# Minibinder variants against the bacteriophage lambda side tail fibre

The target was side tail fibre-repeat-2 of bacteriophage lambda Stf.

Target sequence: MPTNYKVLGQSNPAATTATTLYTVPSATQAVVSTIVIANLTSTSATFRIAVRVAGATLANSQYVAYDITVGASDSTALTLGVTLGATDVITVYASTANLTFTAFGSEIS

Starting binder: SNNNEEFKSLSPREQLKIVYKQLKRQLKQLKPQMKKTKHSDIKKYRRLKRQYDQLQAIKDAIEEQLS

Co-folded model of the target and the binder:
């Protein structure tokens, strides 16, 4: 179990709007354990998750999930186990405003 | 949707407590769907069971951190 397990970020992005979920603080490494994507509505939606090294401009090569479906009243958990360095950014996108993203993990500084 | 500014201002411990309650509600909703499919749709049951187990593991990790 990682030391100092916590919420790294939570977001309910506007439809079709790339939105920052989490930025790794300066002088910090982050272990991203899991991202939970929850759809609390009756309409299915799709999501994208990008890992932007040093906050580089969003580009197709950064996606770890692209247009993946979360069904009505359903949720999905993505177990990642990735280590990110300072200023790296997790960016999320949803086809509708109906998805909540929560990242869990720990920070080592 | 939650108030992002209000949530961000909370301590890590308070953020975990809020998400913990959200996970408990999600697990509570998921369990009857699993029971419904166990005998009628084994593929859907297995998918829902994986989701349940993943969310349960997160819930357990939060409980350990908060203890």
């Amino acid at each position: 179990m990682p030391t100092n397990y916590k919420v790294l970020g939570q977001s309910n992005p506007a439809a079709t709007t790339a939105t920052t979920l989490y930025t790794v603080p300066s002088a910090t490494q982050a272990v991203v354990s899991t991202i939970v994507i929850a759809n609390l509505t009756s309409t299915s939606a799709t999501f994208r998750i990008a890992v932007r090294v040093a906050g580089a401009t969003l580009a197709n090569s950064q996606y770890v999930a692209y247009d993946i479906t979360v069904g009505a009243s359903d949720s999905t958990a993505l177990t990642l186990g990735v280590t990110l360095g300072a200023t790296d950014v997790i960016t999320v996108y949803a086809s509708t405003a109906n998805l909540t993203f929560t990242a869990f993990g720990s920070e080592i500084s | 949707s939650n108030n992002n500014e209000e949530f961000k201002s909370l301590s890590p411990r308070e953020q975990l407590k809020i998400v913990y309650k959200q996970l408990k509600r999600q697990l509570k909703q998921l369990k009857p769907q699993m029971k419904k499919t166990k005998h009628s749709d084994i593929k859907k049951y297995r998918r829902l069971k994986r989701q349940y187990d993943q969310l349960q593991a997160i819930k357990d990790a939060i409980e350990e951190q908060l203890s």

None of these binders was made or assayed, and all structures and binding effects are predictions.

## The strand face around target Phe104 and Val7

Binder Ile58, in helix 3, packed against target Thr34 and Phe104. Once Ile58→Val was made, the predicted interaction was strengthened, and this variant became the template, the design on which further mutations were built. Valine kept both contacts. Binder Leu16 reached target Phe104, and binder Gln26 gained a hydrogen bond to target Ser75, although binder Gln22 lost its bond to target Gln10. The smaller side chain may have let the helices settle differently.

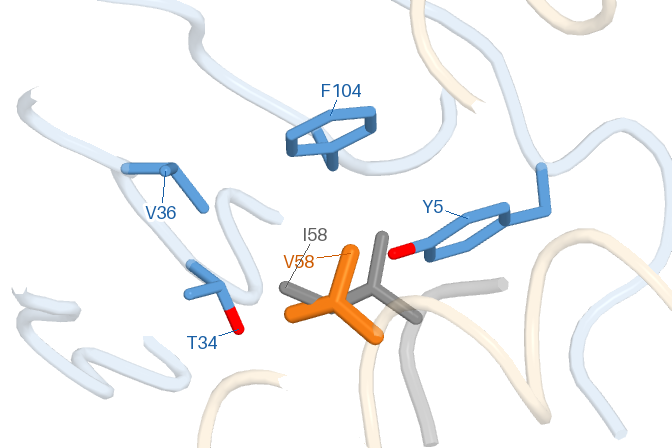
Ile58→Val beside target Tyr5, Thr34, Val36 and Phe104, with the old side chain gray, the new one orange and target residues blue. Here and below, any dashes link polar atoms that lie close in one sampled model; the text goes by what most predictions agree on, which may be fewer bonds.

Phe7→Ile + Leu30→Ser replaced a helix 1 ring lying on target Val7 and Gln10 and a helix 2 leucine that grazed target Asp74. The pair was predicted to make binding far worse. No reliable complex emerged; losing the ring was a plausible cause, but the mutations were not separated.

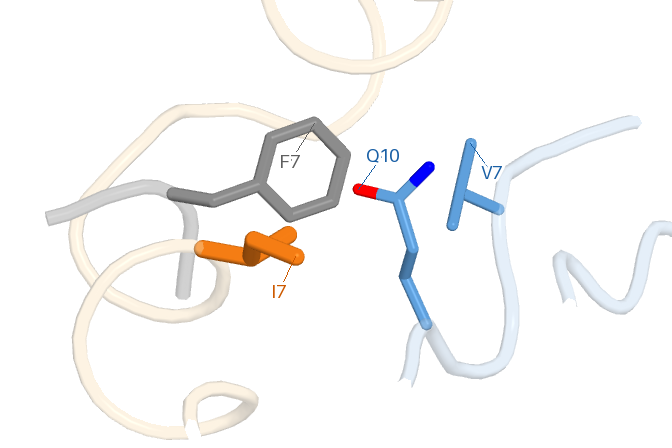
Phe7→Ile near target Val7 and Gln10.

Val19→Phe + Ala61→Met enlarged a helix 2 residue touching target Val7 and Phe104 and a helix 3 residue touching target Tyr5. Modelled association was on par with the template, which was retained. Phe19 added target Val36 and Thr102, and Met61 added target Phe104. Contacts elsewhere were both gained and lost, so the extra packing brought no evident net benefit.

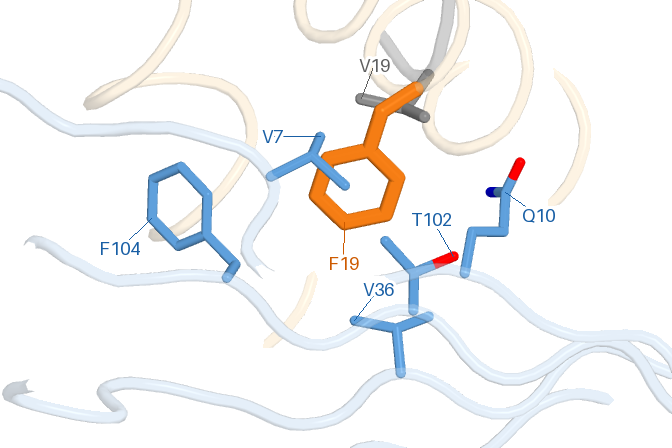
Val19→Phe with target Val7, Gln10, Val36, Thr102 and Phe104.

## The edges of the interface

Leu30→Lys put a positive charge where the binder's leucine had brushed target Asp74. The variant was predicted to lose much of its affinity. It could not be placed confidently on the target, despite the seemingly complementary charges, and the contacts did not explain why.

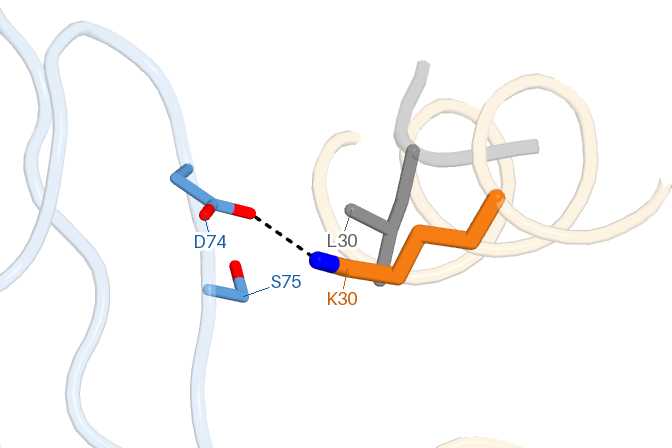
Leu30→Lys near target Asp74 and Ser75.

Gln33→Phe altered a helix 2 position with no persistent target contact. With this mutation, the computed interaction was severely undermined. The binding geometry became uncertain, perhaps because an aromatic ring with nothing to cover suited the site poorly.

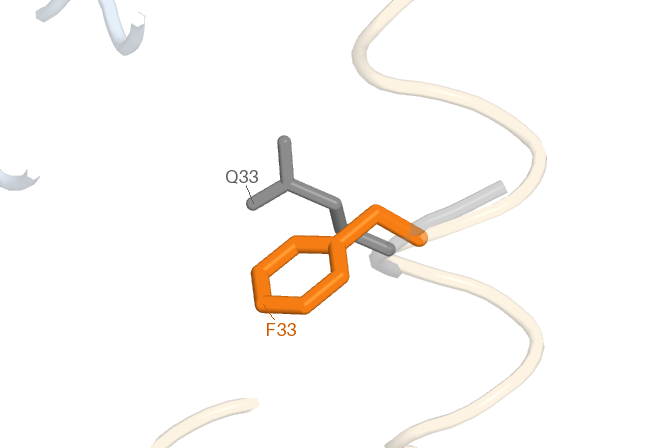
Gln33→Phe, laid onto the earlier design's pose, with no target residue close enough to draw.

Gln29→Met + Gln54→Glu replaced binder glutamines that skimmed target Ser73 and rested on target Ala77, respectively. Together they were expected to make binding much worse. No dependable arrangement was found, and neither mutation could be singled out.

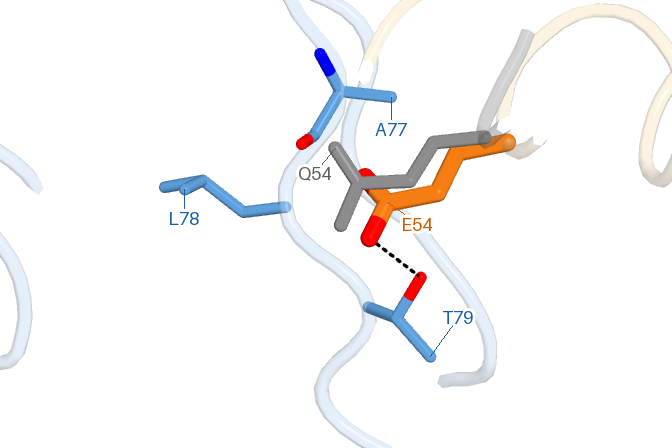
Gln54→Glu beside target Ala77, Leu78 and Thr79.

Glu64→Tyr changed a helix 3 residue lying against target Met1. Predicted association was comparable to that of the template, which stayed in place. Tyrosine made only glancing contact with that methionine, and binder Gln51 lost its hydrogen bond to the target Ser75 backbone. This peripheral site seemed to offer a ring little to pack on.

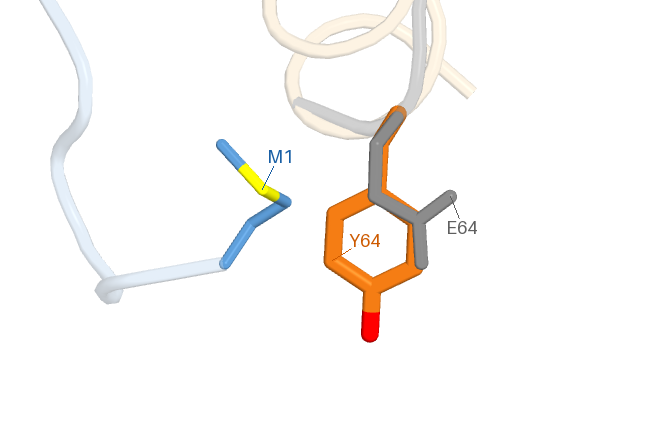
Glu64→Tyr next to target Met1.

## Packing across target Val7, Ser75 and Phe104

Phe7→Tyr added a hydroxyl to the binder ring covering target Val7 and Gln10. The variant was predicted to suffer a large loss of affinity. No credible complex was obtained, possibly because the site could not accommodate a polar tip on the ring.

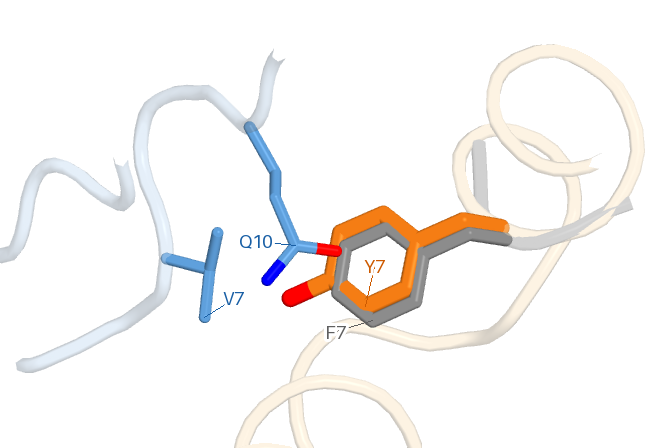
Phe7→Tyr, laid onto the earlier design's pose, with target Val7 and Gln10.

Gln26→Met removed a helix 2 amide that touched and hydrogen-bonded to target Ser75. Once it was made, the modelled interaction was greatly weakened. The binder had no well-defined placement, suggesting that this site favored a polar partner for the serine.

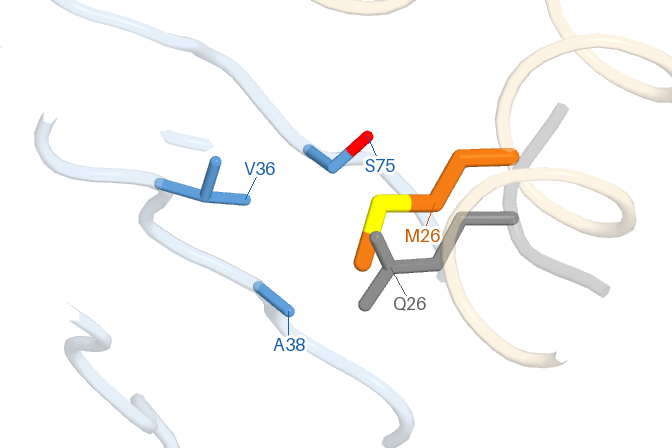
Gln26→Met near target Val36, Ala38 and Ser75.

Leu55→Met replaced a branched helix 3 side chain resting on target Val36 and Ser75. It was predicted to make the binder bind far worse. No trustworthy pose remained, which was hard to explain from the contacts for so conservative an exchange.

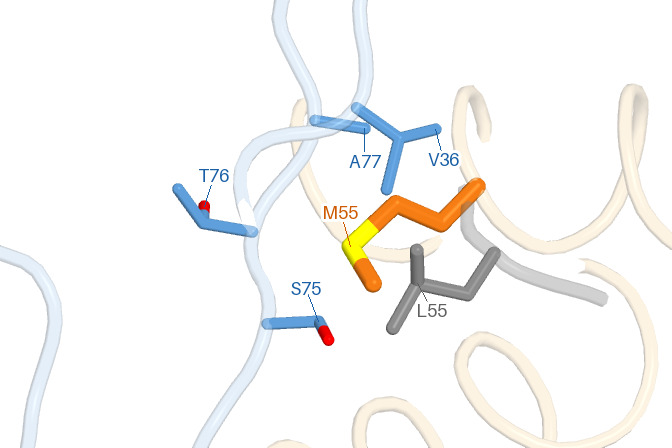
Leu55→Met with target Val36, Ser75, Thr76 and Ala77.

Leu30→Val + Leu55→Glu changed both the binder leucine grazing target Asp74 and the one on target Val36 and Ser75. Computed association matched the template, and the pair was not carried forward. Val30 made no lasting contact, and binder Ile62 left target Phe104, but binder Glu55 and Gln51 each hydrogen-bonded to target Ser75. These bonds may have offset the lost packing, a compensation that methionine at 55 could not readily have offered.

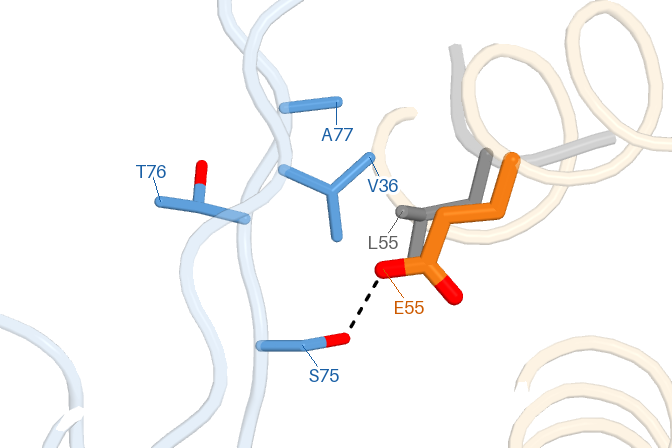
Leu55→Glu with target Val36, Ser75, Thr76 and Ala77.

Val58→Tyr + Ala61→Val enlarged the binder residue on target Thr34 and Phe104 and the one on target Tyr5. The variant was expected to lose affinity sharply. Its position on the target was unresolved. Crowding by Tyr58 would fit the earlier gain from shrinking that residue, although Val61 could also have contributed.

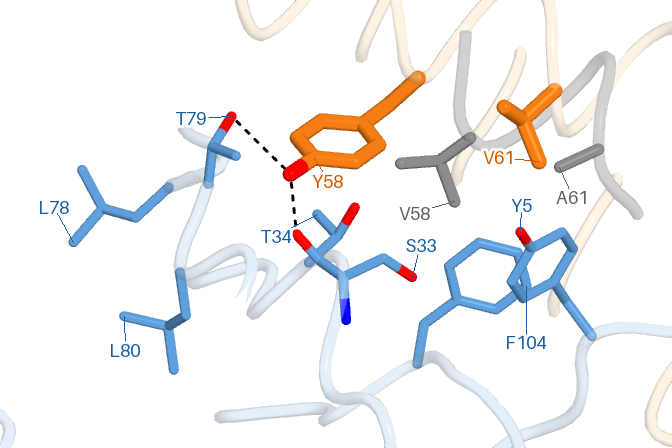
Val58→Tyr + Ala61→Val among target Tyr5, Ser33, Thr34, Leu78, Thr79, Leu80 and Phe104.

Val19→Met lengthened the binder side chain touching target Val7 and Phe104. With this mutation, the predicted interaction was strengthened, and the variant became the template. Met19 exchanged target Val7 for Thr102 while keeping Phe104, and binder Pro12 lost contact with target Lys6. A flexible nonpolar chain may have fitted this surface better than valine. Reach alone seemed insufficient, since Phe19 had also touched target Thr102 without a gain, albeit alongside Met61.

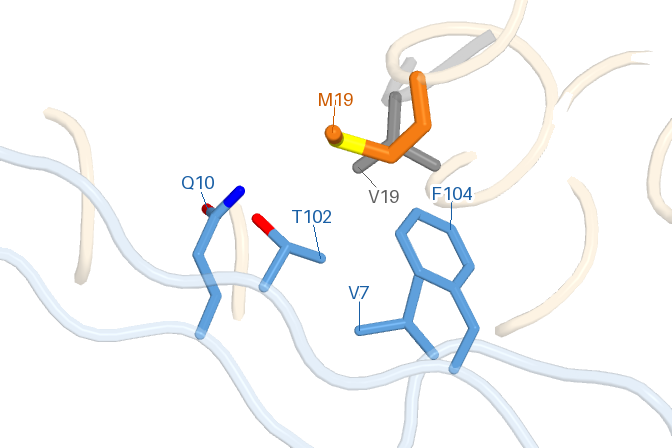
Val19→Met with target Val7, Gln10, Thr102 and Phe104.

Phe7→Leu substituted an aliphatic side chain for the binder ring on target Val7 and Gln10. It was predicted to make binding much worse. Leucine retained only the Gln10 contact, and binder Gln51 lost its hydrogen bond to target Asp74. Leucine was probably too small to span both partners as phenylalanine had.

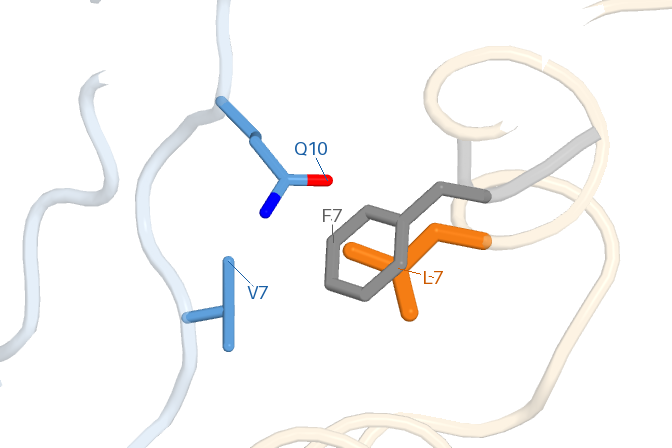
Phe7→Leu near target Val7 and Gln10.

## Contacts with target Tyr5 and Asp74

Ala61→Glu + Gln65→Ala altered two helix 3 residues against target Tyr5, the glutamine also hydrogen-bonding to its backbone. Modelled association was on par with the template, which was kept. Both new residues still touched the tyrosine, but the backbone bond disappeared, as did the bond from binder Gln26 to target Ser75. Neither bond appeared indispensable in this setting.

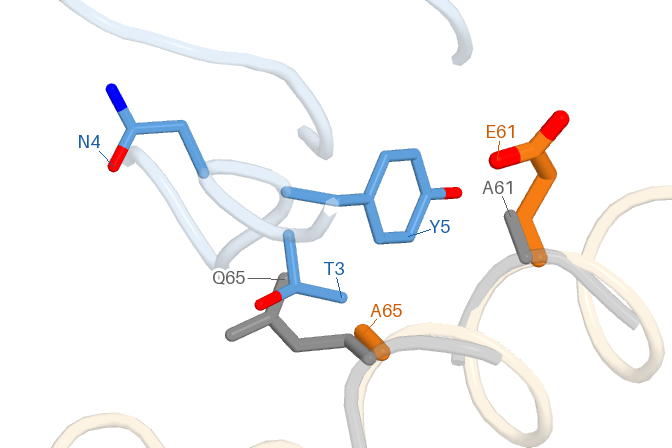
Ala61→Glu + Gln65→Ala beside target Thr3, Asn4 and Tyr5.

Ala61→Glu was next made alone, at the binder alanine contacting target Tyr5. The variant was predicted to keep about the same affinity and was not adopted. Glutamate preserved the contact, presumably through its methylene groups, and added no new one.

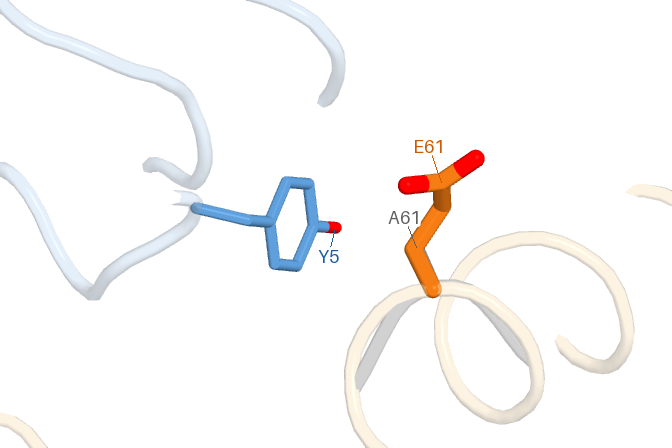
Ala61→Glu against target Tyr5.

Leu30→Lys + Ala61→Glu combined a change at the binder leucine, which now had no stable target contact, with one at the alanine on target Tyr5. Once both were made, the predicted interaction was strengthened, and the variant became the template. Lys30 formed a salt bridge with target Asp74, and Glu61 stayed on target Tyr5, while binder Gln51 lost its hydrogen bonds to target Asp74 and the Ser75 backbone. Because Glu61 alone had been neutral, the salt bridge was the likely source of the gain. However, Lys30 alone had fared very poorly on the earlier template, so its benefit may have depended on Met19, Glu61 or both.

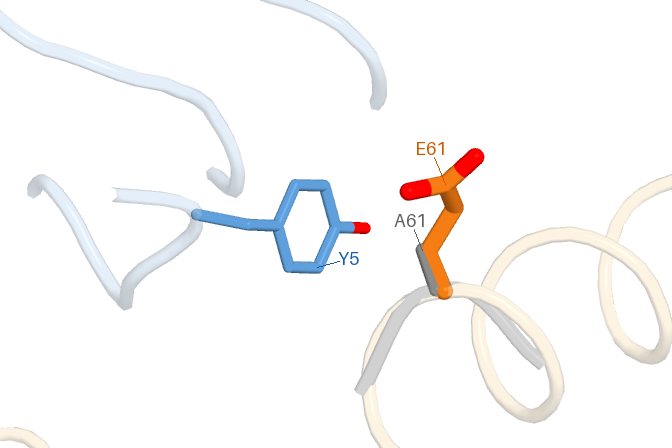
Ala61→Glu, from the variant also carrying Leu30→Lys, beside target Tyr5.

## The complete interface

The best design overall carried Val19→Met + Leu30→Lys + Ile58→Val + Ala61→Glu. It was predicted to bind far better than the starting binder, with a confidently modelled interface.

Final binder: SNNNEEFKSLSPREQLKIMYKQLKRQLKQKKPQMKKTKHSDIKKYRRLKRQYDQLQAVKDEIEEQLS

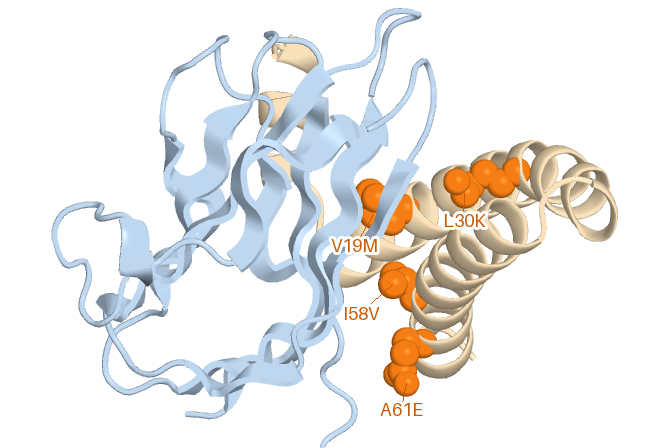
The final complex, with the target pale blue, the binder pale orange and the side chains that differ from the start as orange spheres.

The predictions favored nonpolar packing around target Phe104, supplied by binder Leu16, Met19, Val58 and Ile62, with a flexible methionine at 19 and a compact residue at 58. Binder Leu55 extended this patch over target Val36, and binder Phe7 covered target Val7 and Gln10. Near target Ser75 and Asp74, polar partners were favored: glutamine at binder position 26 and lysine at 30, the latter only in the presence of Met19 and Glu61. Binder positions 61, 64 and 65, toward the target's N terminus, were more permissive.

The predictions argued against replacing binder Phe7, even with tyrosine or leucine, and against methionine at 26 or 55 or phenylalanine at 33. The pairs Met29 with Glu54 and Tyr58 with Val61 were also disfavored. Added bulk and more numerous contacts did not by themselves improve predicted binding.